# Nanobody substitutions at a helical surface of a dipteran protein

An asparagine, its polar amide set on a helix near a valine and a tyrosine, marked the site examined on coiled-coil-helix-coiled-coil-helix domain-containing protein 7 from Diptera. All structures were predicted, and each outcome came from comparing the computed interfaces, with nothing measured.

Target sequence: MPRNPDAEKDNPCLKEQELSYKCLNKNNFNREACEVYFANYKNCKDFWHKIRSDRRSKGIAPYLPPVEEREAIKAEYMKSKPKQ

Starting nanobody: DVQLVESGGGLVQAGGSLRLSCAASGFTLSNTFMYWGRQAPGKGREWVSGISWFENFKAYASSVKGRFTISRDNAKNTLYLQMNNLKPEDTALYYCAKEDFTYSDERELNDKEYWGQGTQVTVSS

Structure prediction before any mutation:
Amino acid sequence: MPRNPDAEKDNPCLKEQELSYKCLNKNNFNREACEVYFANYKNCKDFWHKIRSDRRSKGIAPYLPPVEEREAIKAEYMKSKPKQ
Amino acid sequence: DVQLVESGGGLVQAGGSLRLSCAASGFTLSNTFMYWGRQAPGKGREWVSGISWFENFKAYASSVKGRFTISRDNAKNTLYLQMNNLKPEDTALYYCAKEDFTYSDERELNDKEYWGQGTQVTVSS
């Protein structure tokens, strides 16, 4: 992958996207396993879309949170997800 | 140190149930891709079930769908596999695995897989 120092700034799901690409490039096909990676990437995009939409409705710019805030926002979301 | 320790295997009759546990240490389950795999004697590894960390999306191999349920308990840092209606074909060494992607400000993405030693499940007819 070409390096892009600004990619993380604009793509909060870069890690999840890279995981999806790596699953596609493995020589052992396991389509069902790749579905987990694809779903994780889609869910990541849906999550940050919701965050952007909420911040837009409240007038909190930048609508996509800065890189340094993102782990805290994800951690708060994860806190609300106890066992099943 | 990343360590994965499976337990809960054993001998069970066809139609029975088992619950496998995977105790994780050295990392936090809540930010990791986790899956169960199995290997029958003389066969290659088979992916069984995986769980995403966003929204707890769960996926299953077609051979176990409807019978097996993957879950995790982040407070106990433990991954589970509930196996119901077991069949002799489910006989295998079951292992949990993580794929580790470290994405730090200082480093490029690191891809590394870890898996445990496994727990034996034997289903008699």

Each variant was made from the template, meaning the best nanobody up to that point. The starting design could not be placed reliably on the target.

## Residues across the three binding loops

Substituting serine 52 to leucine in CDR2 was predicted to diminish binding. Neither design had a dependable pose, so contacts could not explain the loss.

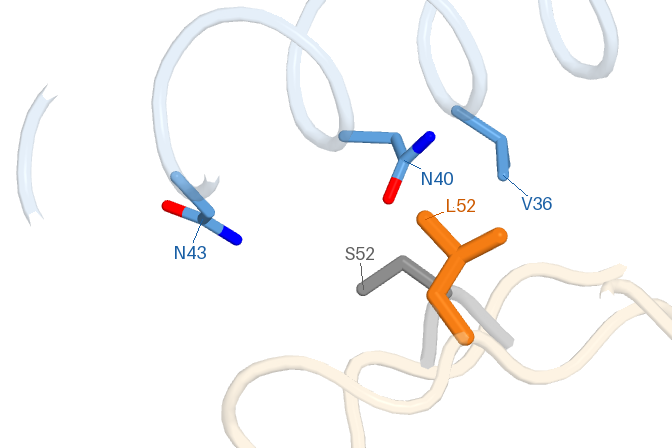
Serine 52 to leucine, with the old side chain in gray, the new one in orange and target Val36, Asn40 and Asn43 in blue. These views use one predicted model apiece and draw its polar contacts as dashes; the discussion ignores those that don't recur across predictions.

The CDR1 variant phenylalanine 33 to lysine scored below the template. A charge replaced an aromatic ring, but its surroundings remained uncertain.

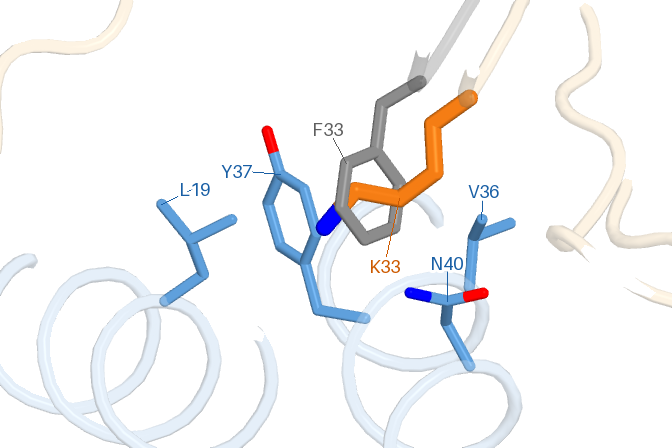
Phenylalanine 33 to lysine, with target Leu19, Val36, Tyr37 and Asn40.

In CDR3, tyrosine 103 to lysine left predicted binding about the same. The nanobody's placement was still unresolved.

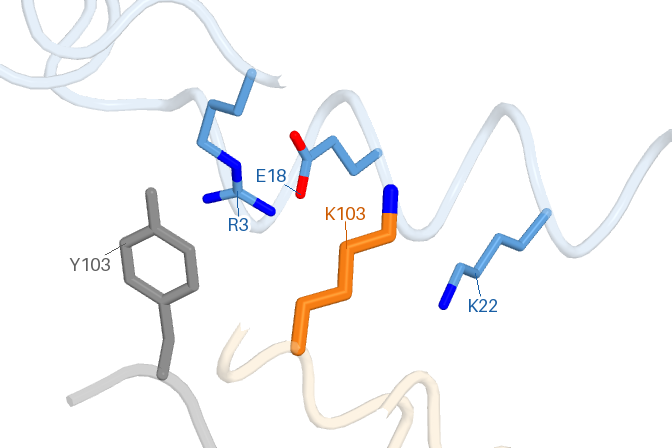
Tyrosine 103 to lysine near target Arg3, Glu18 and Lys22, with the old binder overlaid on the new pose.

Tyrosine 103 to methionine scored level with the template. A flexible nonpolar chain settled the pose no better than lysine had.

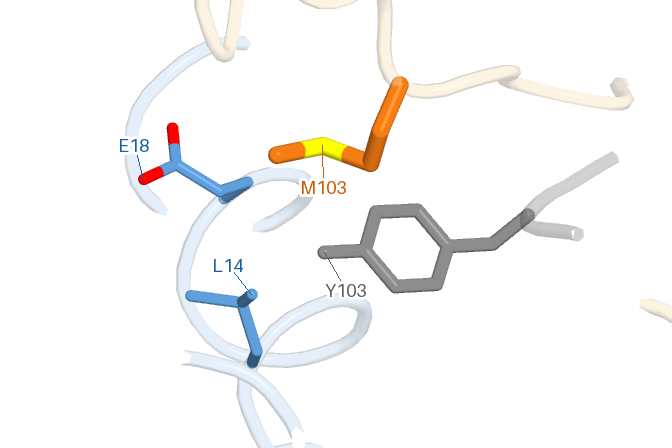
Tyrosine 103 to methionine near target Leu14 and Glu18, with the old binder overlaid on the new pose.

Combining serine 52 to leucine with phenylalanine 101 to tyrosine in CDR3 was expected to hurt. No trustworthy contacts emerged, and because leucine alone had also scored lower, the tyrosine's effect was unclear.

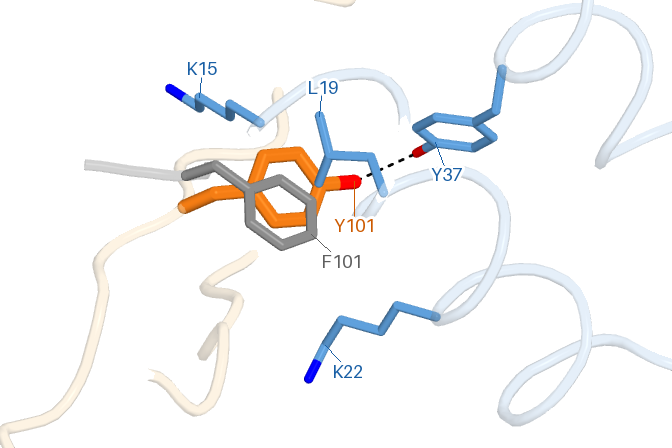
Phenylalanine 101 to tyrosine, with target Lys15, Leu19, Lys22 and Tyr37.

The CDR3 pair phenylalanine 101 to isoleucine and aspartate 111 to glycine made little difference to predicted binding. Ile101 rested against target Lys15, Glu18 and Leu19, and Gly111 grazed target Lys22. These contacts brought no clear advantage, and the starting design remained the template.

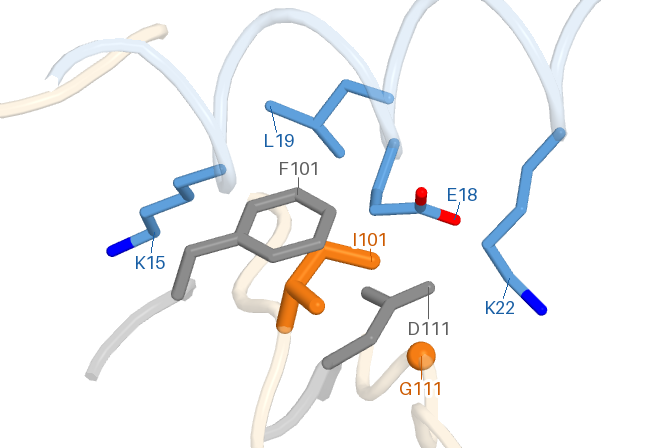
Phenylalanine 101 to isoleucine and aspartate 111 to glycine near target Lys15, Glu18, Leu19 and Lys22, with the old binder overlaid on the new pose.

## The middle of CDR2

With phenylalanine 54 changed to glutamate, the nanobody was predicted to bind more weakly. A carboxylate replaced a hydrophobic ring, but the poses were too uncertain to identify a lost contact.

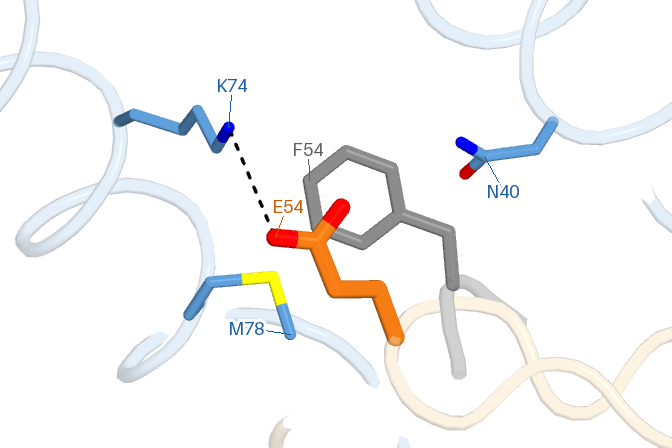
Phenylalanine 54 to glutamate near target Asn40, Lys74 and Met78, with the old binder overlaid on the new pose.

Tryptophan 53 to tyrosine was predicted to boost binding greatly, and this variant became the template. The nanobody now took a well-defined pose. Tyr53 lay against target Glu16 and Asn40, hydrogen bonding to both, and also engaged Asn40 through a backbone hydrogen bond. The smaller ring, whose hydroxyl can donate and accept hydrogen bonds, probably suited this polar spot better than the bulky indole.

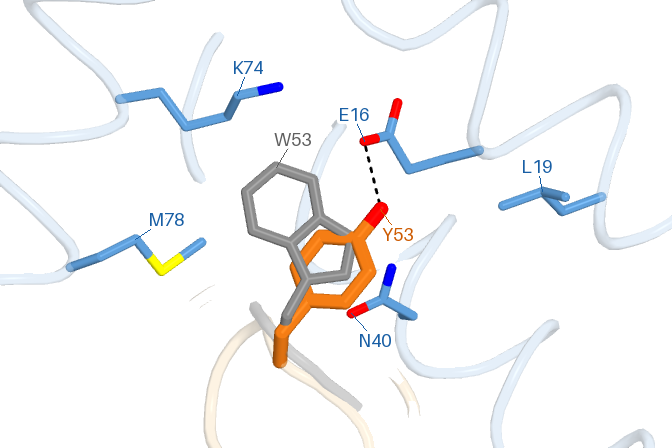
Tryptophan 53 to tyrosine, with target Glu16, Leu19 and Asn40.

Serine 52 to asparagine scored far below the new template. Ser52 had fitted against target Asn40, whereas the variant had no reliable placement, suggesting little room for a larger side chain, even a polar one.

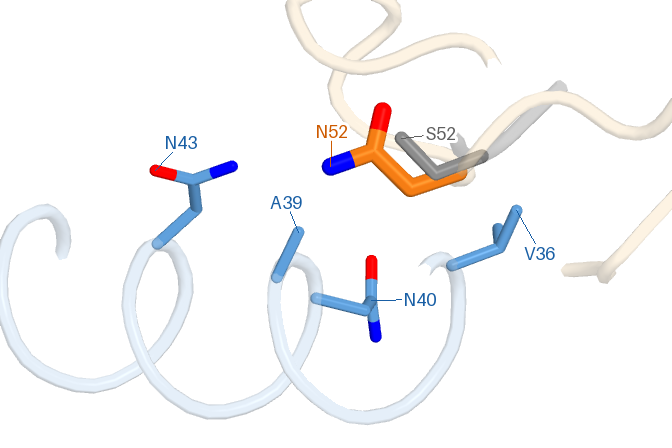
Serine 52 to asparagine, with target Val36, Ala39, Asn40 and Asn43.

## The acidic stretch of CDR3

Glutamate 108 to serine was expected neither to help nor to hurt, and was not kept. Neither residue held a persistent contact with the target, so the charge probably mattered little.

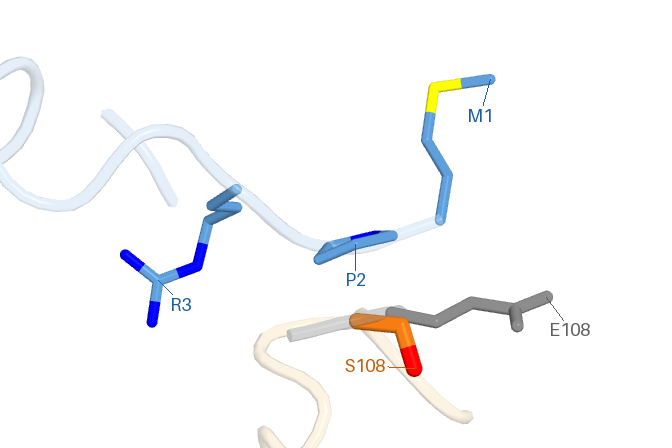
Glutamate 108 to serine, with target Met1, Pro2 and Arg3.

## Around target Val36 and Asn40

Glycine 50 to tryptophan in CDR2 was predicted to diminish binding sharply. Gly50 had only brushed target Val36, and the indole pressed against it. However, binder Trp47 lost its contact with target Glu32, binder Tyr53 a hydrogen bond to target Asn40, and binder Phe101 its contact with target Tyr37. The added bulk seemed to shift the wider interface.

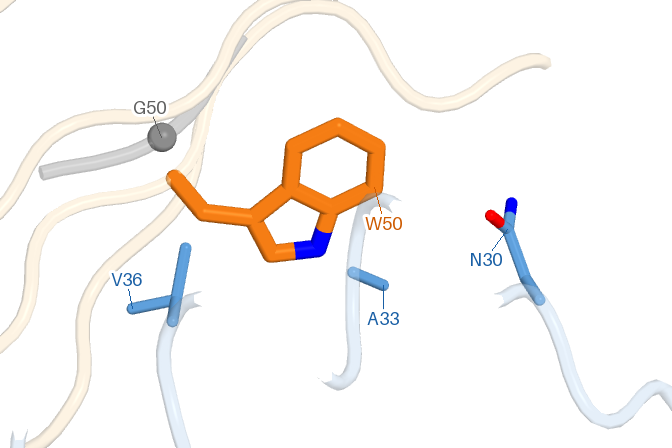
Glycine 50 to tryptophan, with target Asn30, Ala33 and Val36.

The phenylalanine 54 to aspartate variant was predicted to bind much more weakly. The ring had nestled among target Asn40, Asn43, Cys44, Phe47, Lys74 and Met78, and without it the pose became uncertain. This partly hydrophobic pocket probably disfavored a carboxylate, consistent with the earlier glutamate result.

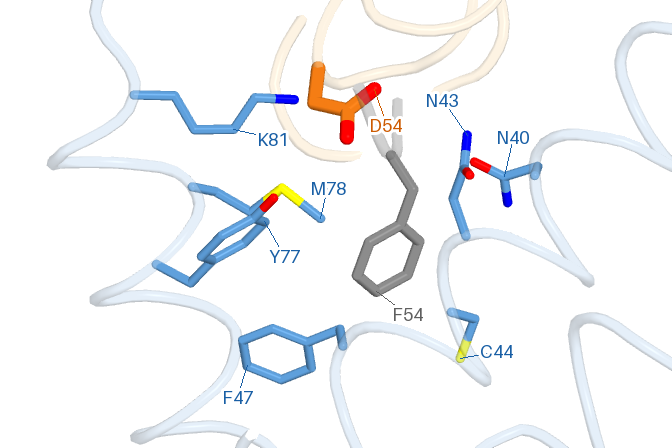
Phenylalanine 54 to aspartate near target Asn40, Cys44, Phe47 and Met78, with the variant overlaid on the earlier pose.

Serine 52 to lysine was expected to hurt severely. The defined pose, with serine against target Asn40, was lost. Like leucine and asparagine, lysine was probably too large.

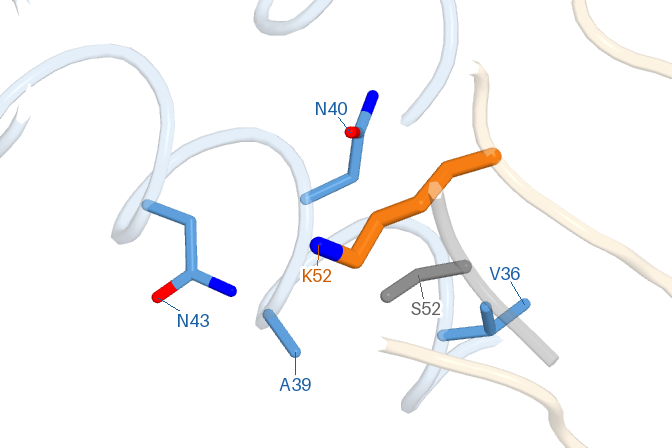
Serine 52 to lysine, with target Val36, Ala39, Asn40 and Asn43.

Together, serine 52 to glycine and tyrosine 103 to valine scored below the template. Gly52 only skimmed target Val36 and Asn40. Val103 still met target Glu18 but lacked the tyrosine's hydrogen bond to it and its contact with target Arg3. Binder Tyr53 also lost a hydrogen bond to target Asn40, and CDR3 lost packing against target Leu19 and Tyr37. A new backbone hydrogen bond to target Glu32 and a salt bridge to target Lys26 apparently did not compensate. Neither substitution could be blamed alone.

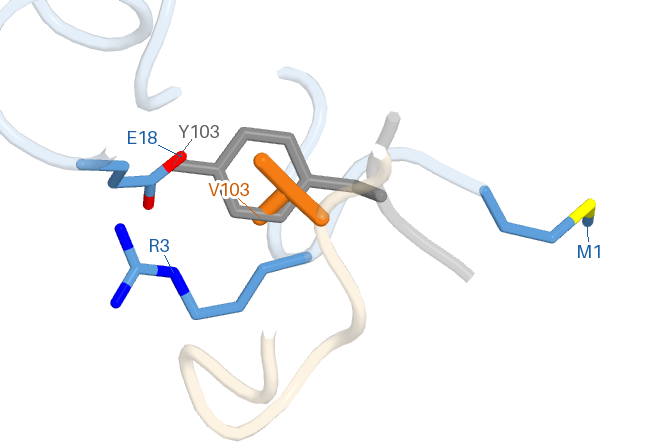
Tyrosine 103 to valine near target Met1, Arg3 and Glu18, with the old binder overlaid on the new pose.

Changing glycine 50 to tyrosine gave a variant predicted to bind more weakly. The ring reached target Ala33 and Val36, and contacts formed elsewhere with target Asn30 and Met78. Yet binder Phe57 left target Glu35, and binder Glu99 lost its salt bridge to target Lys26. As with tryptophan, filling this space appeared to disturb other interactions.

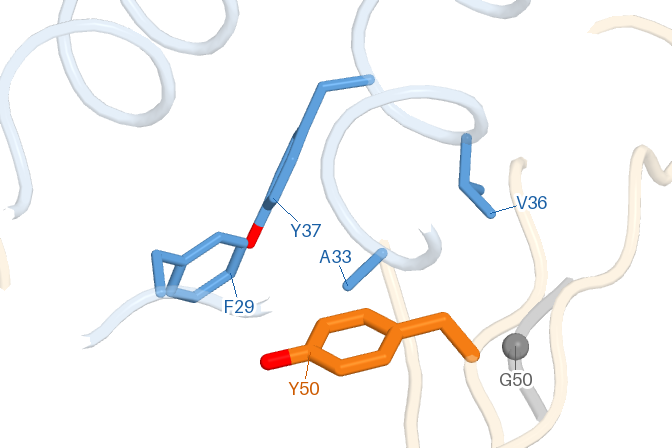
Glycine 50 to tyrosine, with target Phe29, Ala33, Val36 and Tyr37.

## Around target Leu19 and the rim of the site

Phenylalanine 33 to methionine was predicted to bind more tightly and was carried forward. Met33 kept the ring's contacts with target Val36, Tyr37 and Asn40 but gave up target Leu19. Binder Ser30 gained contact with target Met78, binder Asn31 formed a backbone hydrogen bond with target Lys15, and binder Phe101 exchanged target Tyr37 for Glu18. Binder Phe54 lost target Lys74, and binder Tyr103 its hydrogen bond to target Glu18. A flexible chain that stayed nonpolar, unlike the earlier lysine, may have let CDR1 settle closer.

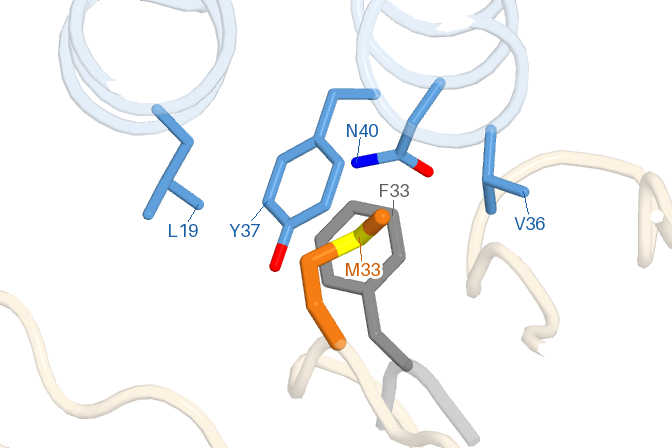
Phenylalanine 33 to methionine, with target Leu19, Val36, Tyr37 and Asn40.

Asparagine 56 to glycine in CDR2, paired with phenylalanine 101 to tyrosine, scored above the template, and both were kept. Asn56 had lightly touched target Lys81 and Gln84, while Gly56 grazed only Gln84. Phe101 had leaned on target Glu18 and Leu19, whereas Tyr101 lay against target Lys15 and Leu19 and hydrogen bonded to Glu18. Binder Phe54 lost a backbone hydrogen bond to target Asn43. The new hydroxyl or glycine's backbone freedom might have accounted for the gain, but neither substitution was tested alone.

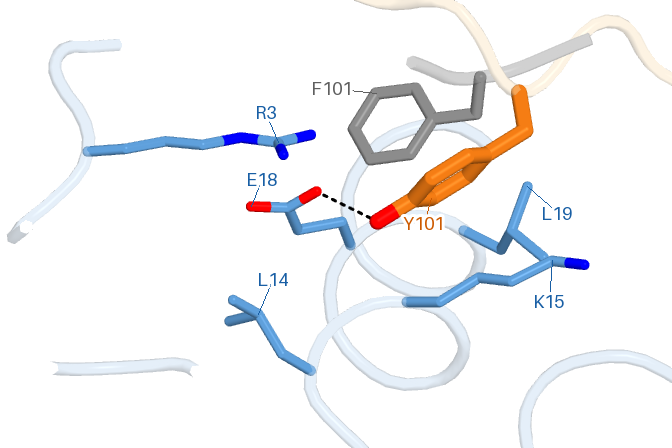
Phenylalanine 101 to tyrosine, with target Lys15, Glu18 and Leu19.

## The whole interface

The best design carried phenylalanine 33 to methionine, tryptophan 53 to tyrosine, asparagine 56 to glycine and phenylalanine 101 to tyrosine. It scored far above the starting nanobody, and its interface was predicted with confidence.

Final nanobody: DVQLVESGGGLVQAGGSLRLSCAASGFTLSNTMMYWGRQAPGKGREWVSGISYFEGFKAYASSVKGRFTISRDNAKNTLYLQMNNLKPEDTALYYCAKEDYTYSDERELNDKEYWGQGTQVTVSS

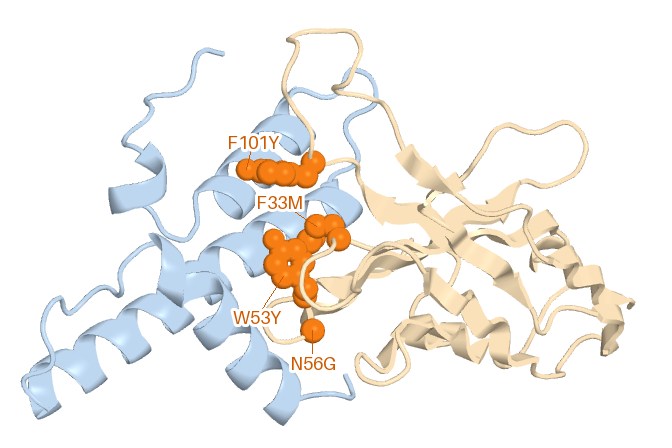
The final complex, with the target in pale blue, the binder in pale orange and side chains differing from the start as orange spheres.

The predictions favored a binder centered on target Asn40. Around it they preferred a small serine at binder position 52, a hydrogen-bonding tyrosine at 53 and a hydrophobic ring at 54 reaching target Cys44, Phe47 and Met78. A flexible nonpolar chain at binder position 33 covered target Val36 and Tyr37.

Polar contacts surrounded this core. Binder Tyr101, favored in combination with Gly56, hydrogen bonded to target Glu18. Binder Glu55, Glu99 and Glu113 formed salt bridges with the target's lysines, although these glutamates were never varied.

The predictions disfavored larger residues at binder position 52, acids at 54, lysine at 33 and tryptophan at 53. They also favored keeping glycine at 50, where aromatic rings added local packing at the expense of polar contacts elsewhere.